Shaping a nanobody against a bacterial LAGLIDADG protein

A tryptophan stands out in one loop of the target, a bacterial homing endonuclease LAGLIDADG domain-containing protein, with the nanobody's third binding loop, CDR3, gathered around it. CDR1 and CDR2 meet neighbouring loops and helices. Structures and outcomes here are all computed, so each verdict describes a predicted interface that no experiment has checked.

The target sequence, which may be one domain of the protein: MTLGSFVRKRKYLFWSTKNYDGLSKEAVVEGILNYGDMNDVRELISLLGIQVVAKIFHEQTNRPRINYRPEVKNYFQLYFQKYA

The starting nanobody: QVQLQESGGGLVQAGGSLRLSCTTSGFTSSIPLISWFRQAPGEEREFVGEIKKLNGFTRYADSVKGRFTISRDNAKNTFYLQMNSLKTEDTAVYYCARGGIVYRGGSWQKEYDPWGQGTQVTVSS

Computed backbone of the complex, before any changes:
């Protein structure tokens, strides 16, 4: 399964993107962790591997401007601390 | 298709409370978040708050923090806006909307479709 096909199966969440195949791993991780349900998160981890997802998350939350709500950031910090 | 209908609006005195409902129908499993907006006469729609389906996380506009609470009842496909300590400036038509995300300009942006029809809240004196 490609990243693009993973996104296309989730059109309930991912609206009006003109290039599903052009989305980076980083963009998809940001979208799913912020807005997806827990099944979407588990399927993303199955696709990319938990070490890859955790690494992307840590890079995304370790910069001057972060696109994560504090509650979401705290949840996934603990999640990856426990499981990655 | 998803449809949204607000209810529970009415006339209430300042300091009072009111609970609005947003009843959803159609493909309700396709609702990642529900947002509440309000619009006073001659004003643009103003964000009030939202609730995320996955974990029930809520976020509120500063003007309503501590007074308004959003909750859900998944069995009834209904979302609630509990409004306490109402002020005359809370007078508006209140809307609920289904939210989703669009990748635009290097970031995710929220978009809203569909919108409910709205319910009037009037806070007197």
């Amino acid at each position: 399964m490609t990243l693009g096909s993973f996104v296309r199966k989730r059109k309930y969440l991912f609206w009006s993107t003109k290039n599903y195949d052009g989305l980076s791993k980083e963009a998809v991780v940001e979208g799913i962790l912020n807005y997806g349900d827990m099944n979407d998160v588990r399927e993303l981890i199955s696709l990319l591997g938990i070490q890859v997802v955790a690494k992307i998350f840590h890079e995304q939350t370790n910069r001057p401007r972060i696109n994560y709500r504090p509650e979401v950031k705290n949840y996934f910090q603990l999640y990856f601390q426990k499981y990655a | 298709q998803v449809q949204l209908q607000e209810s529970g609006g009415g006339l209430v005195q300042a300091g009072g409370s009111l609970r609005l409902s947003c009843t959803t129908s159609g493909f309700t499993s396709s609702i990642p978040l529900i947002s509440w907006f309000r619009q006073a006469p001659g004003e643009e729609r103003e964000f009030v708050g939202e609730i995320k389906k996955l974990n029930g996380f809520t976020r509120y506009a500063d003007s309503v923090k501590g007074r308004f609470t959003i909750s859900r009842d998944n069995a009834k496909n209904t979302f609630y806006l509990q409004m306490n300590s109402l002020k005359t400036e809370d007078t508006a038509v209140y809307y609920c909307a289904r939210g989703g995300i669009v990748y635009r300009g290097g970031s995710w942006q929220k978009e809203y479709d569909p919108w409910g029809q709205g319910t009037q809240v009037t806070v007197s004196s």

Residues are numbered sequentially along each chain, not by an antibody scheme, and the target's tryptophan is Trp15. Each step makes one substitution in the binder, starting from the best design so far, and is compared with that design.

Problem: What happens when Lys110 in CDR3 is changed to Glu?

Solution: The design ranks far better, and Glu110 is kept. The lysine lies against target Tyr35, with its positive charge near target Arg69. Glutamate keeps the Tyr35 contact and adds a hydrogen bond to it. That bond and the relief of repulsion probably outweigh two losses: binder Glu50's salt bridge to Arg69 and binder Leu54's contact with target Asp37.

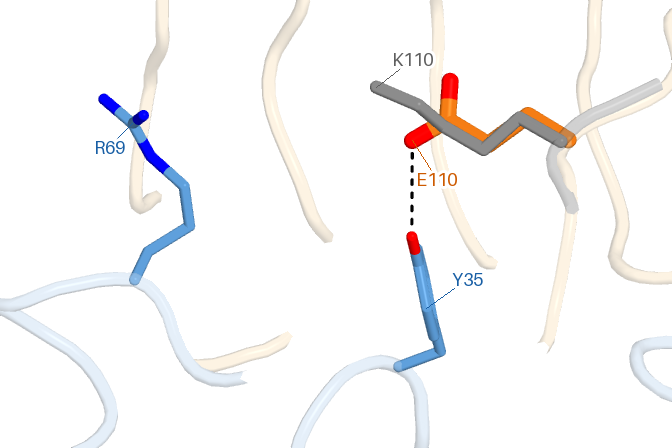
Lys110 to Glu, with the old side chain in gray, the new one in orange, and target Tyr35 and Arg69 in blue. These views use one predicted model apiece and draw its polar contacts as dashes; the discussion ignores those that don't recur across predictions.

Problem: How does Ser29 to Asp in CDR1 fare?

Solution: The ranking is about the same, so Ser29 stays. Serine has no consistent partner on the target, while aspartate reaches target Tyr12, a contact that seems to add little.

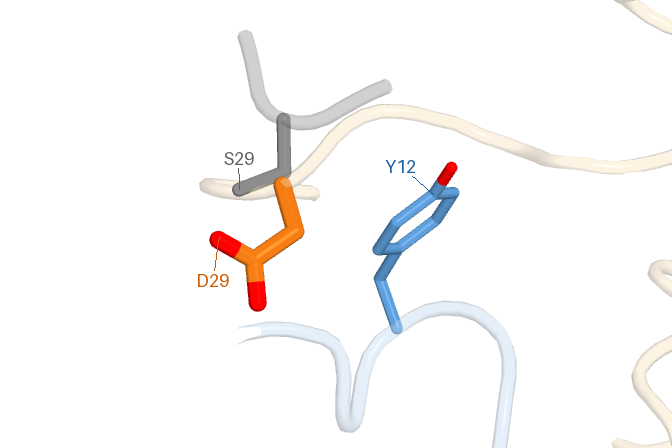
Ser29 to Asp, beside target Tyr12.

Problem: What does Leu33 to Phe do in CDR1?

Solution: It is predicted to boost binding and is carried forward. Both side chains rest against target Tyr35, so no new partner explains the gain. A broad aromatic ring may simply cover the tyrosine better than leucine does.

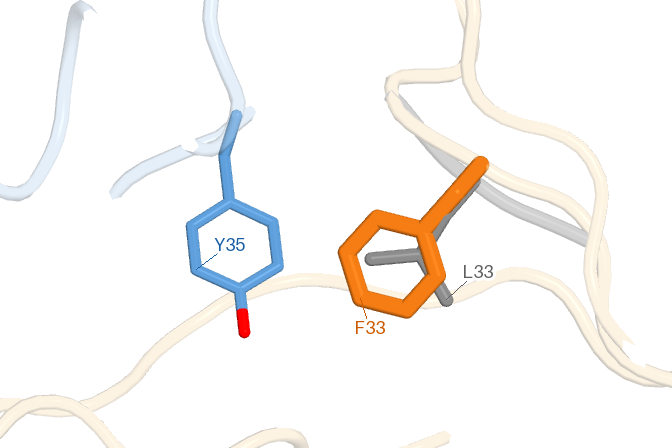
Leu33 to Phe, beside target Tyr35.

Problem: What follows from Gly100 to Met in CDR3?

Solution: This design ranks far worse and is dropped. Glycine only grazes target Leu13 and Trp15. Methionine presses against Trp15, but its neighbour, binder Ile101, loses its backbone hydrogen bonds to Leu13 and Trp15 and its contact with target Phe14. A side chain here probably keeps the two backbones from pairing.

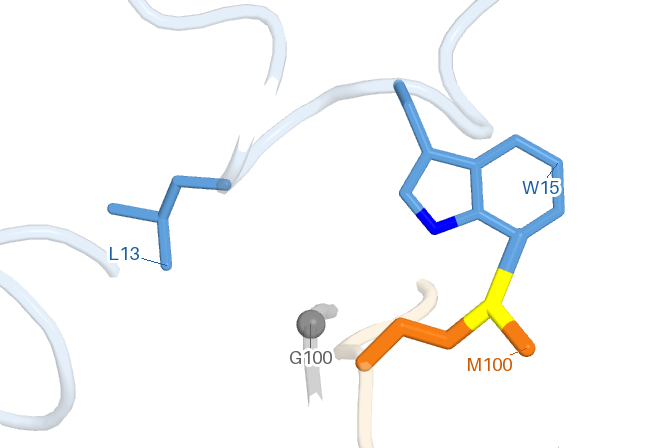
Gly100 to Met, with target Leu13 and Trp15.

Problem: How does the design respond to Gly99 to Leu in CDR3?

Solution: Predicted binding diminishes sharply, and Gly99 remains. Glycine brushes target Trp15, and leucine makes only glancing contact with target Tyr12, Trp15 and Tyr35. Binder Phe33 gains contact with target Leu13, but binder Pro32 loses both Tyr12 and Leu13, suggesting that the added bulk displaces CDR1.

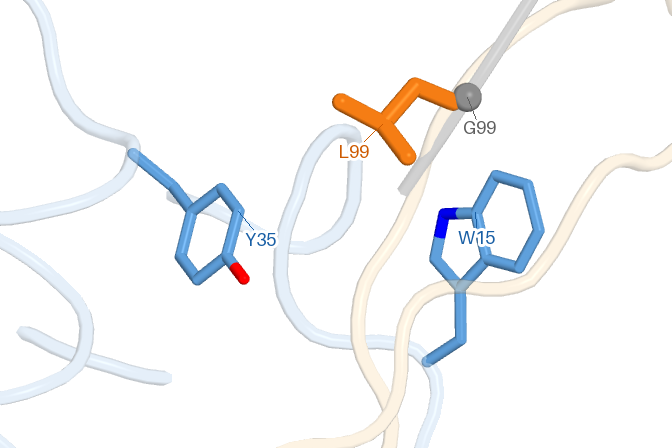
Gly99 to Leu, with target Trp15 and Tyr35.

Problem: What is the effect of Ile101 to Pro in CDR3?

Solution: It ranks far worse, so Ile101 stays. Isoleucine nestles among target Leu13, Phe14, Gly31 and Tyr35, while its backbone hydrogen bonds to those of Leu13 and Trp15. With proline, the binder cannot be placed reliably, leaving no new contacts to compare. Proline lacks an amide hydrogen and restricts the backbone, which would plausibly break that pairing.

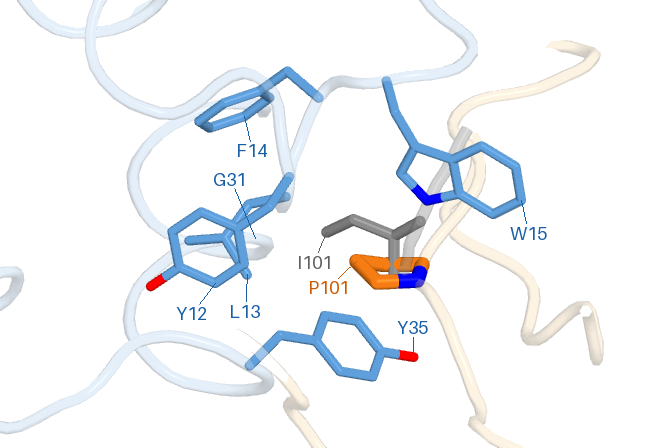
Ile101 to Pro, with target Tyr12, Leu13, Phe14, Trp15, Gly31 and Tyr35.

Problem: Where does Lys52 to Arg in CDR2 leave the design?

Solution: It stands roughly level with the best design so far, which keeps Lys52. Either residue hydrogen bonds to the backbone of target Asn34, leans on target Tyr35 and holds a positive charge near target Arg69. The substitution appears to preserve both the attractions and the repulsion.

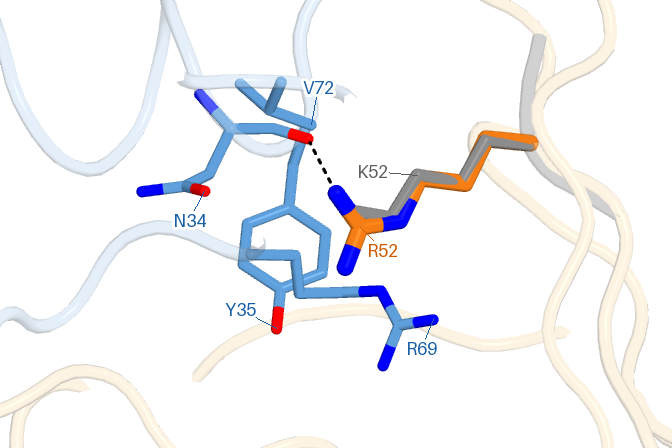
Lys52 to Arg, with target Asn34, Tyr35, Arg69 and Val72.

Problem: What comes of Gly100 to Asn in CDR3?

Solution: It is predicted to diminish binding greatly and is discarded. Asparagine lies against target Trp15 and hydrogen bonds to it, where glycine hardly makes contact. New hydrogen bonds also link binder Ile101 to target Ser16 and binder Trp108 to target Glu30. However, Ile101 loses its backbone pairing with target Leu13 and Trp15, and the new bonds apparently cannot replace it.

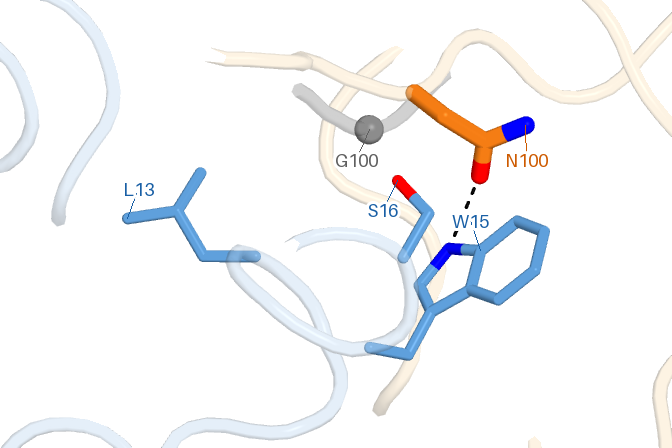
Gly100 to Asn, with target Leu13, Trp15 and Ser16.

Problem: How does Phe33 to Glu in CDR1 compare?

Solution: The design ranks far worse, and Phe33 is retained. Glutamate only skims target Tyr35, which the ring contacts closely. Binder Lys52 also comes away from Tyr35, and binder Pro32 from target Tyr12 and Leu13. A charged group seems a poor replacement for nonpolar bulk here.

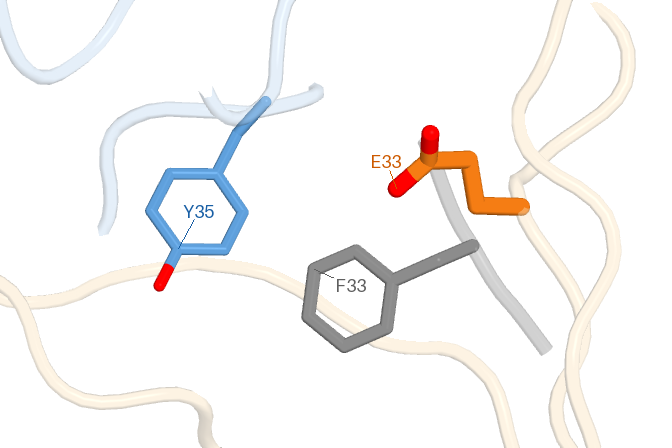
Phe33 to Glu, beside target Tyr35.

Problem: What does Pro32 to Val do in CDR1?

Solution: Valine ranks worse and is not adopted. Both residues contact target Tyr12 and Leu13, so the local contacts do not explain the drop. Farther off, binder Phe57 loses touch with target Tyr75, which may contribute.

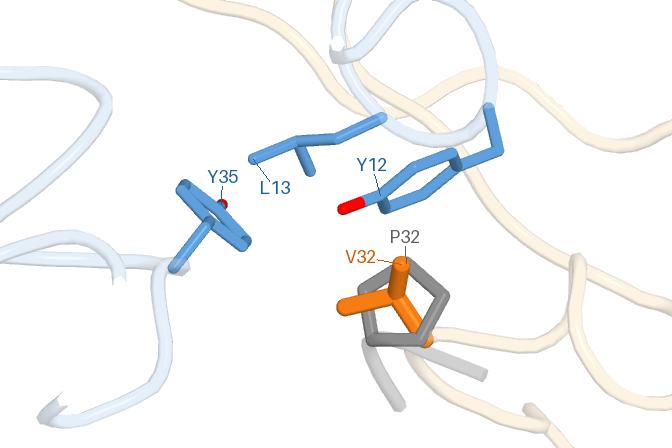
Pro32 to Val, with target Tyr12, Leu13 and Tyr35.

Problem: What happens with Asp113 to Asn in CDR3?

Solution: Binding is predicted to diminish, so Asp113 stays. Both side chains sit against target Trp15, and the contacts offer no explanation. Since their shapes are similar, the negative charge may matter, perhaps by supporting the binder's own loop.

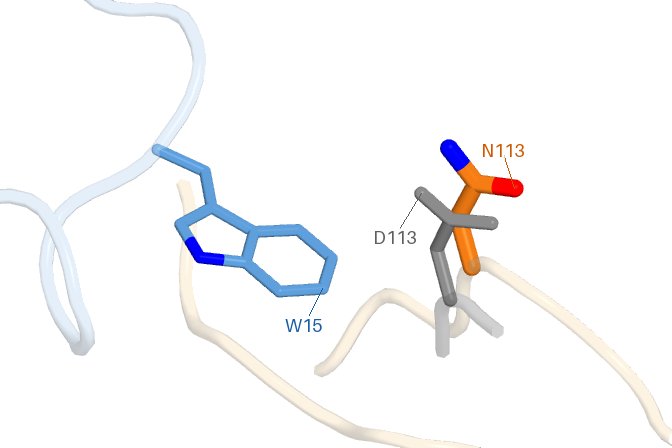
Asp113 to Asn, beside target Trp15.

Problem: How does Gly100 to Tyr in CDR3 turn out?

Solution: It ranks far worse, and glycine remains. In place of glycine's light touch on target Leu13 and Trp15, tyrosine presses on Trp15 and Ser16, and the binder shifts. Binder Leu54 reaches target Tyr12, while binder Ile101 and Trp108 gain hydrogen bonds to target Ser16 and Glu30, respectively. Binder Pro32 loses Leu13, binder Phe57 loses target Tyr75, and Ile101 loses its backbone bond to Leu13. Met, Asn and Tyr all break that last bond, which points to a lack of room for a side chain.

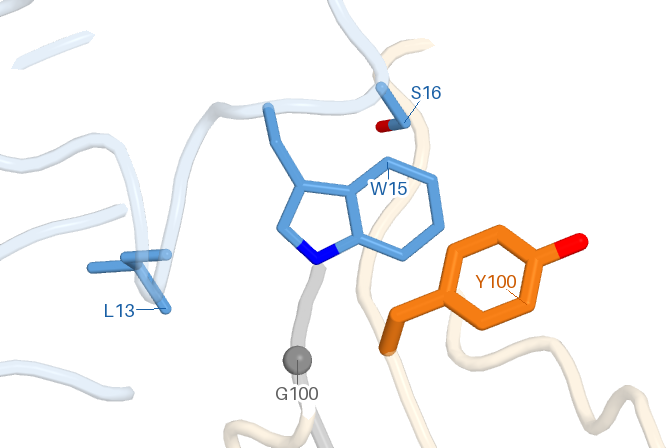
Gly100 to Tyr, with target Leu13, Trp15 and Ser16.

Problem: What is the effect of Asn55 to Leu in CDR2?

Solution: The result ranks better and becomes the best design so far. Asparagine touches target Tyr75, and leucine holds that contact while also reaching target Met38. A nonpolar side chain likely suits this methionine and aromatic ring better than a polar amide does.

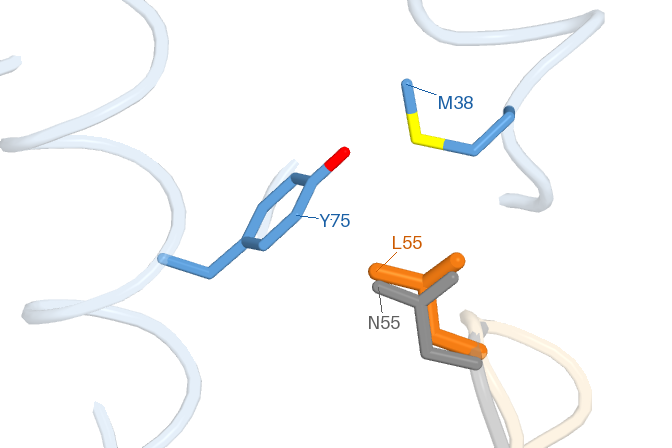
Asn55 to Leu, with target Met38 and Tyr75.

Problem: What follows from Phe33 to Thr in CDR1?

Solution: Predicted binding diminishes steeply, so Phe33 stays. The ring's contact with target Tyr35 disappears, and threonine finds no lasting partner. Tyr35 also loses its packing with binder Lys52 and its hydrogen bond to binder Glu110, while binder Ser30 parts from target Tyr12. Together with Leu and Glu, this suggests that position 33 needs a large nonpolar group, which also steadies nearby contacts.

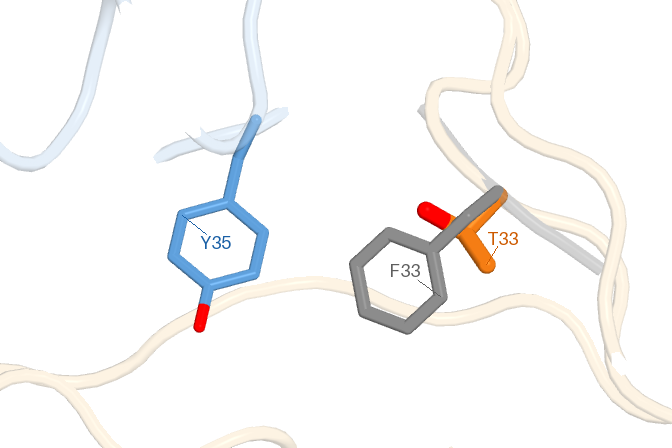
Phe33 to Thr, beside target Tyr35.

Problem: How does Pro32 to Met in CDR1 fare?

Solution: The ranking hardly moves, and Pro32 is kept. Methionine retains proline's contacts with target Tyr12 and Leu13 and extends to target Gly36 and Asp37 without evident benefit. Proline is therefore replaceable, and flexible methionine may fit where branched valine fits less well.

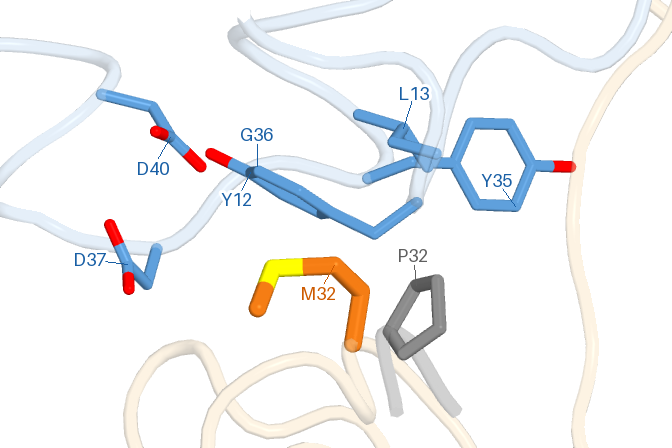
Pro32 to Met, with target Tyr12, Leu13, Tyr35, Gly36, Asp37 and Asp40.

Problem: What does Glu111 to Met do in CDR3?

Solution: Predicted binding is essentially unchanged, and Glu111 stays. Both side chains lie along target Trp15, so the contact does not seem to depend on a negative charge.

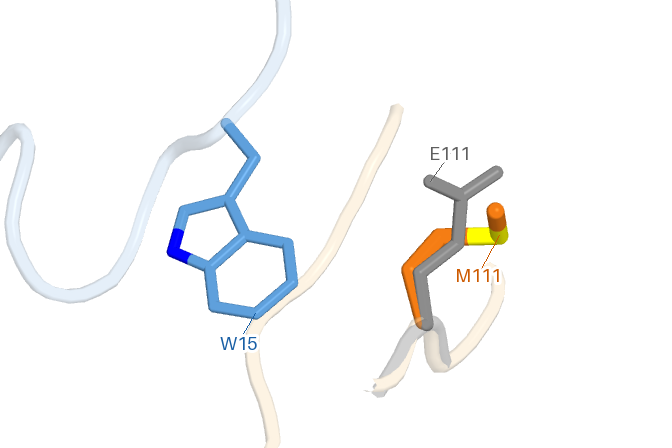
Glu111 to Met, beside target Trp15.

Problem: What comes of Glu111 to Tyr in CDR3?

Solution: It ranks about level with the best design so far and is not taken up. Tyrosine contacts target Trp15, as glutamate does. With acidic, nonpolar and aromatic residues faring alike, this position appears tolerant.

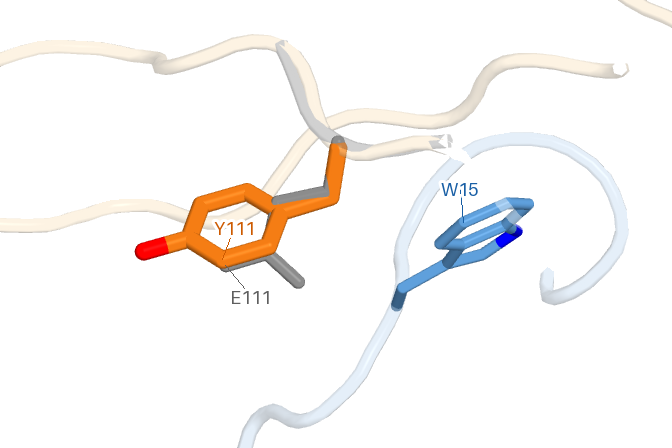
Glu111 to Tyr, beside target Trp15.

The best design overall combines Lys110 to Glu, Leu33 to Phe and Asn55 to Leu. It ranks far better than the starting nanobody, and its interface is predicted with confidence.

The final sequence: QVQLQESGGGLVQAGGSLRLSCTTSGFTSSIPFISWFRQAPGEEREFVGEIKKLLGFTRYADSVKGRFTISRDNAKNTFYLQMNSLKTEDTAVYYCARGGIVYRGGSWQEEYDPWGQGTQVTVSS

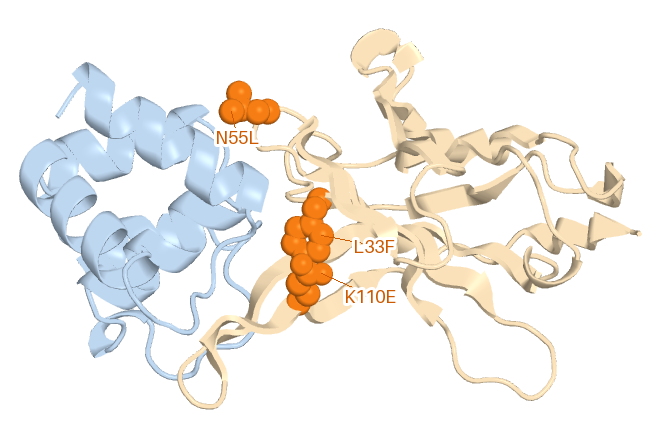
The whole final complex, with the target in pale blue, the binder in pale orange and the side chains that differ from the start as orange spheres.

Against this target, the predictions favor a binder that pairs its backbone with the loop holding target Leu13 and Trp15. Binder Ile101 does this, and the glycines at 99 and 100 appear to leave it and CDR1 room to settle. Around target Tyr35, the preferred binder residues are an aromatic Phe33, a hydrogen-bonding Glu110, and Lys or Arg at 52, while nonpolar Leu55 suits target Met38 and Tyr75. Binder Tyr103 and Trp108 cover target Leu23 and Ala27, though no step tests them.

The predictions also favor keeping binder Asp113 and either Pro or Met over Val at 32, and they allow some freedom at 29 and 111. They weigh against proline at 101, added bulk at 99 or 100, a small polar or acidic residue at 33, and a positive charge at 110 beside target Arg69.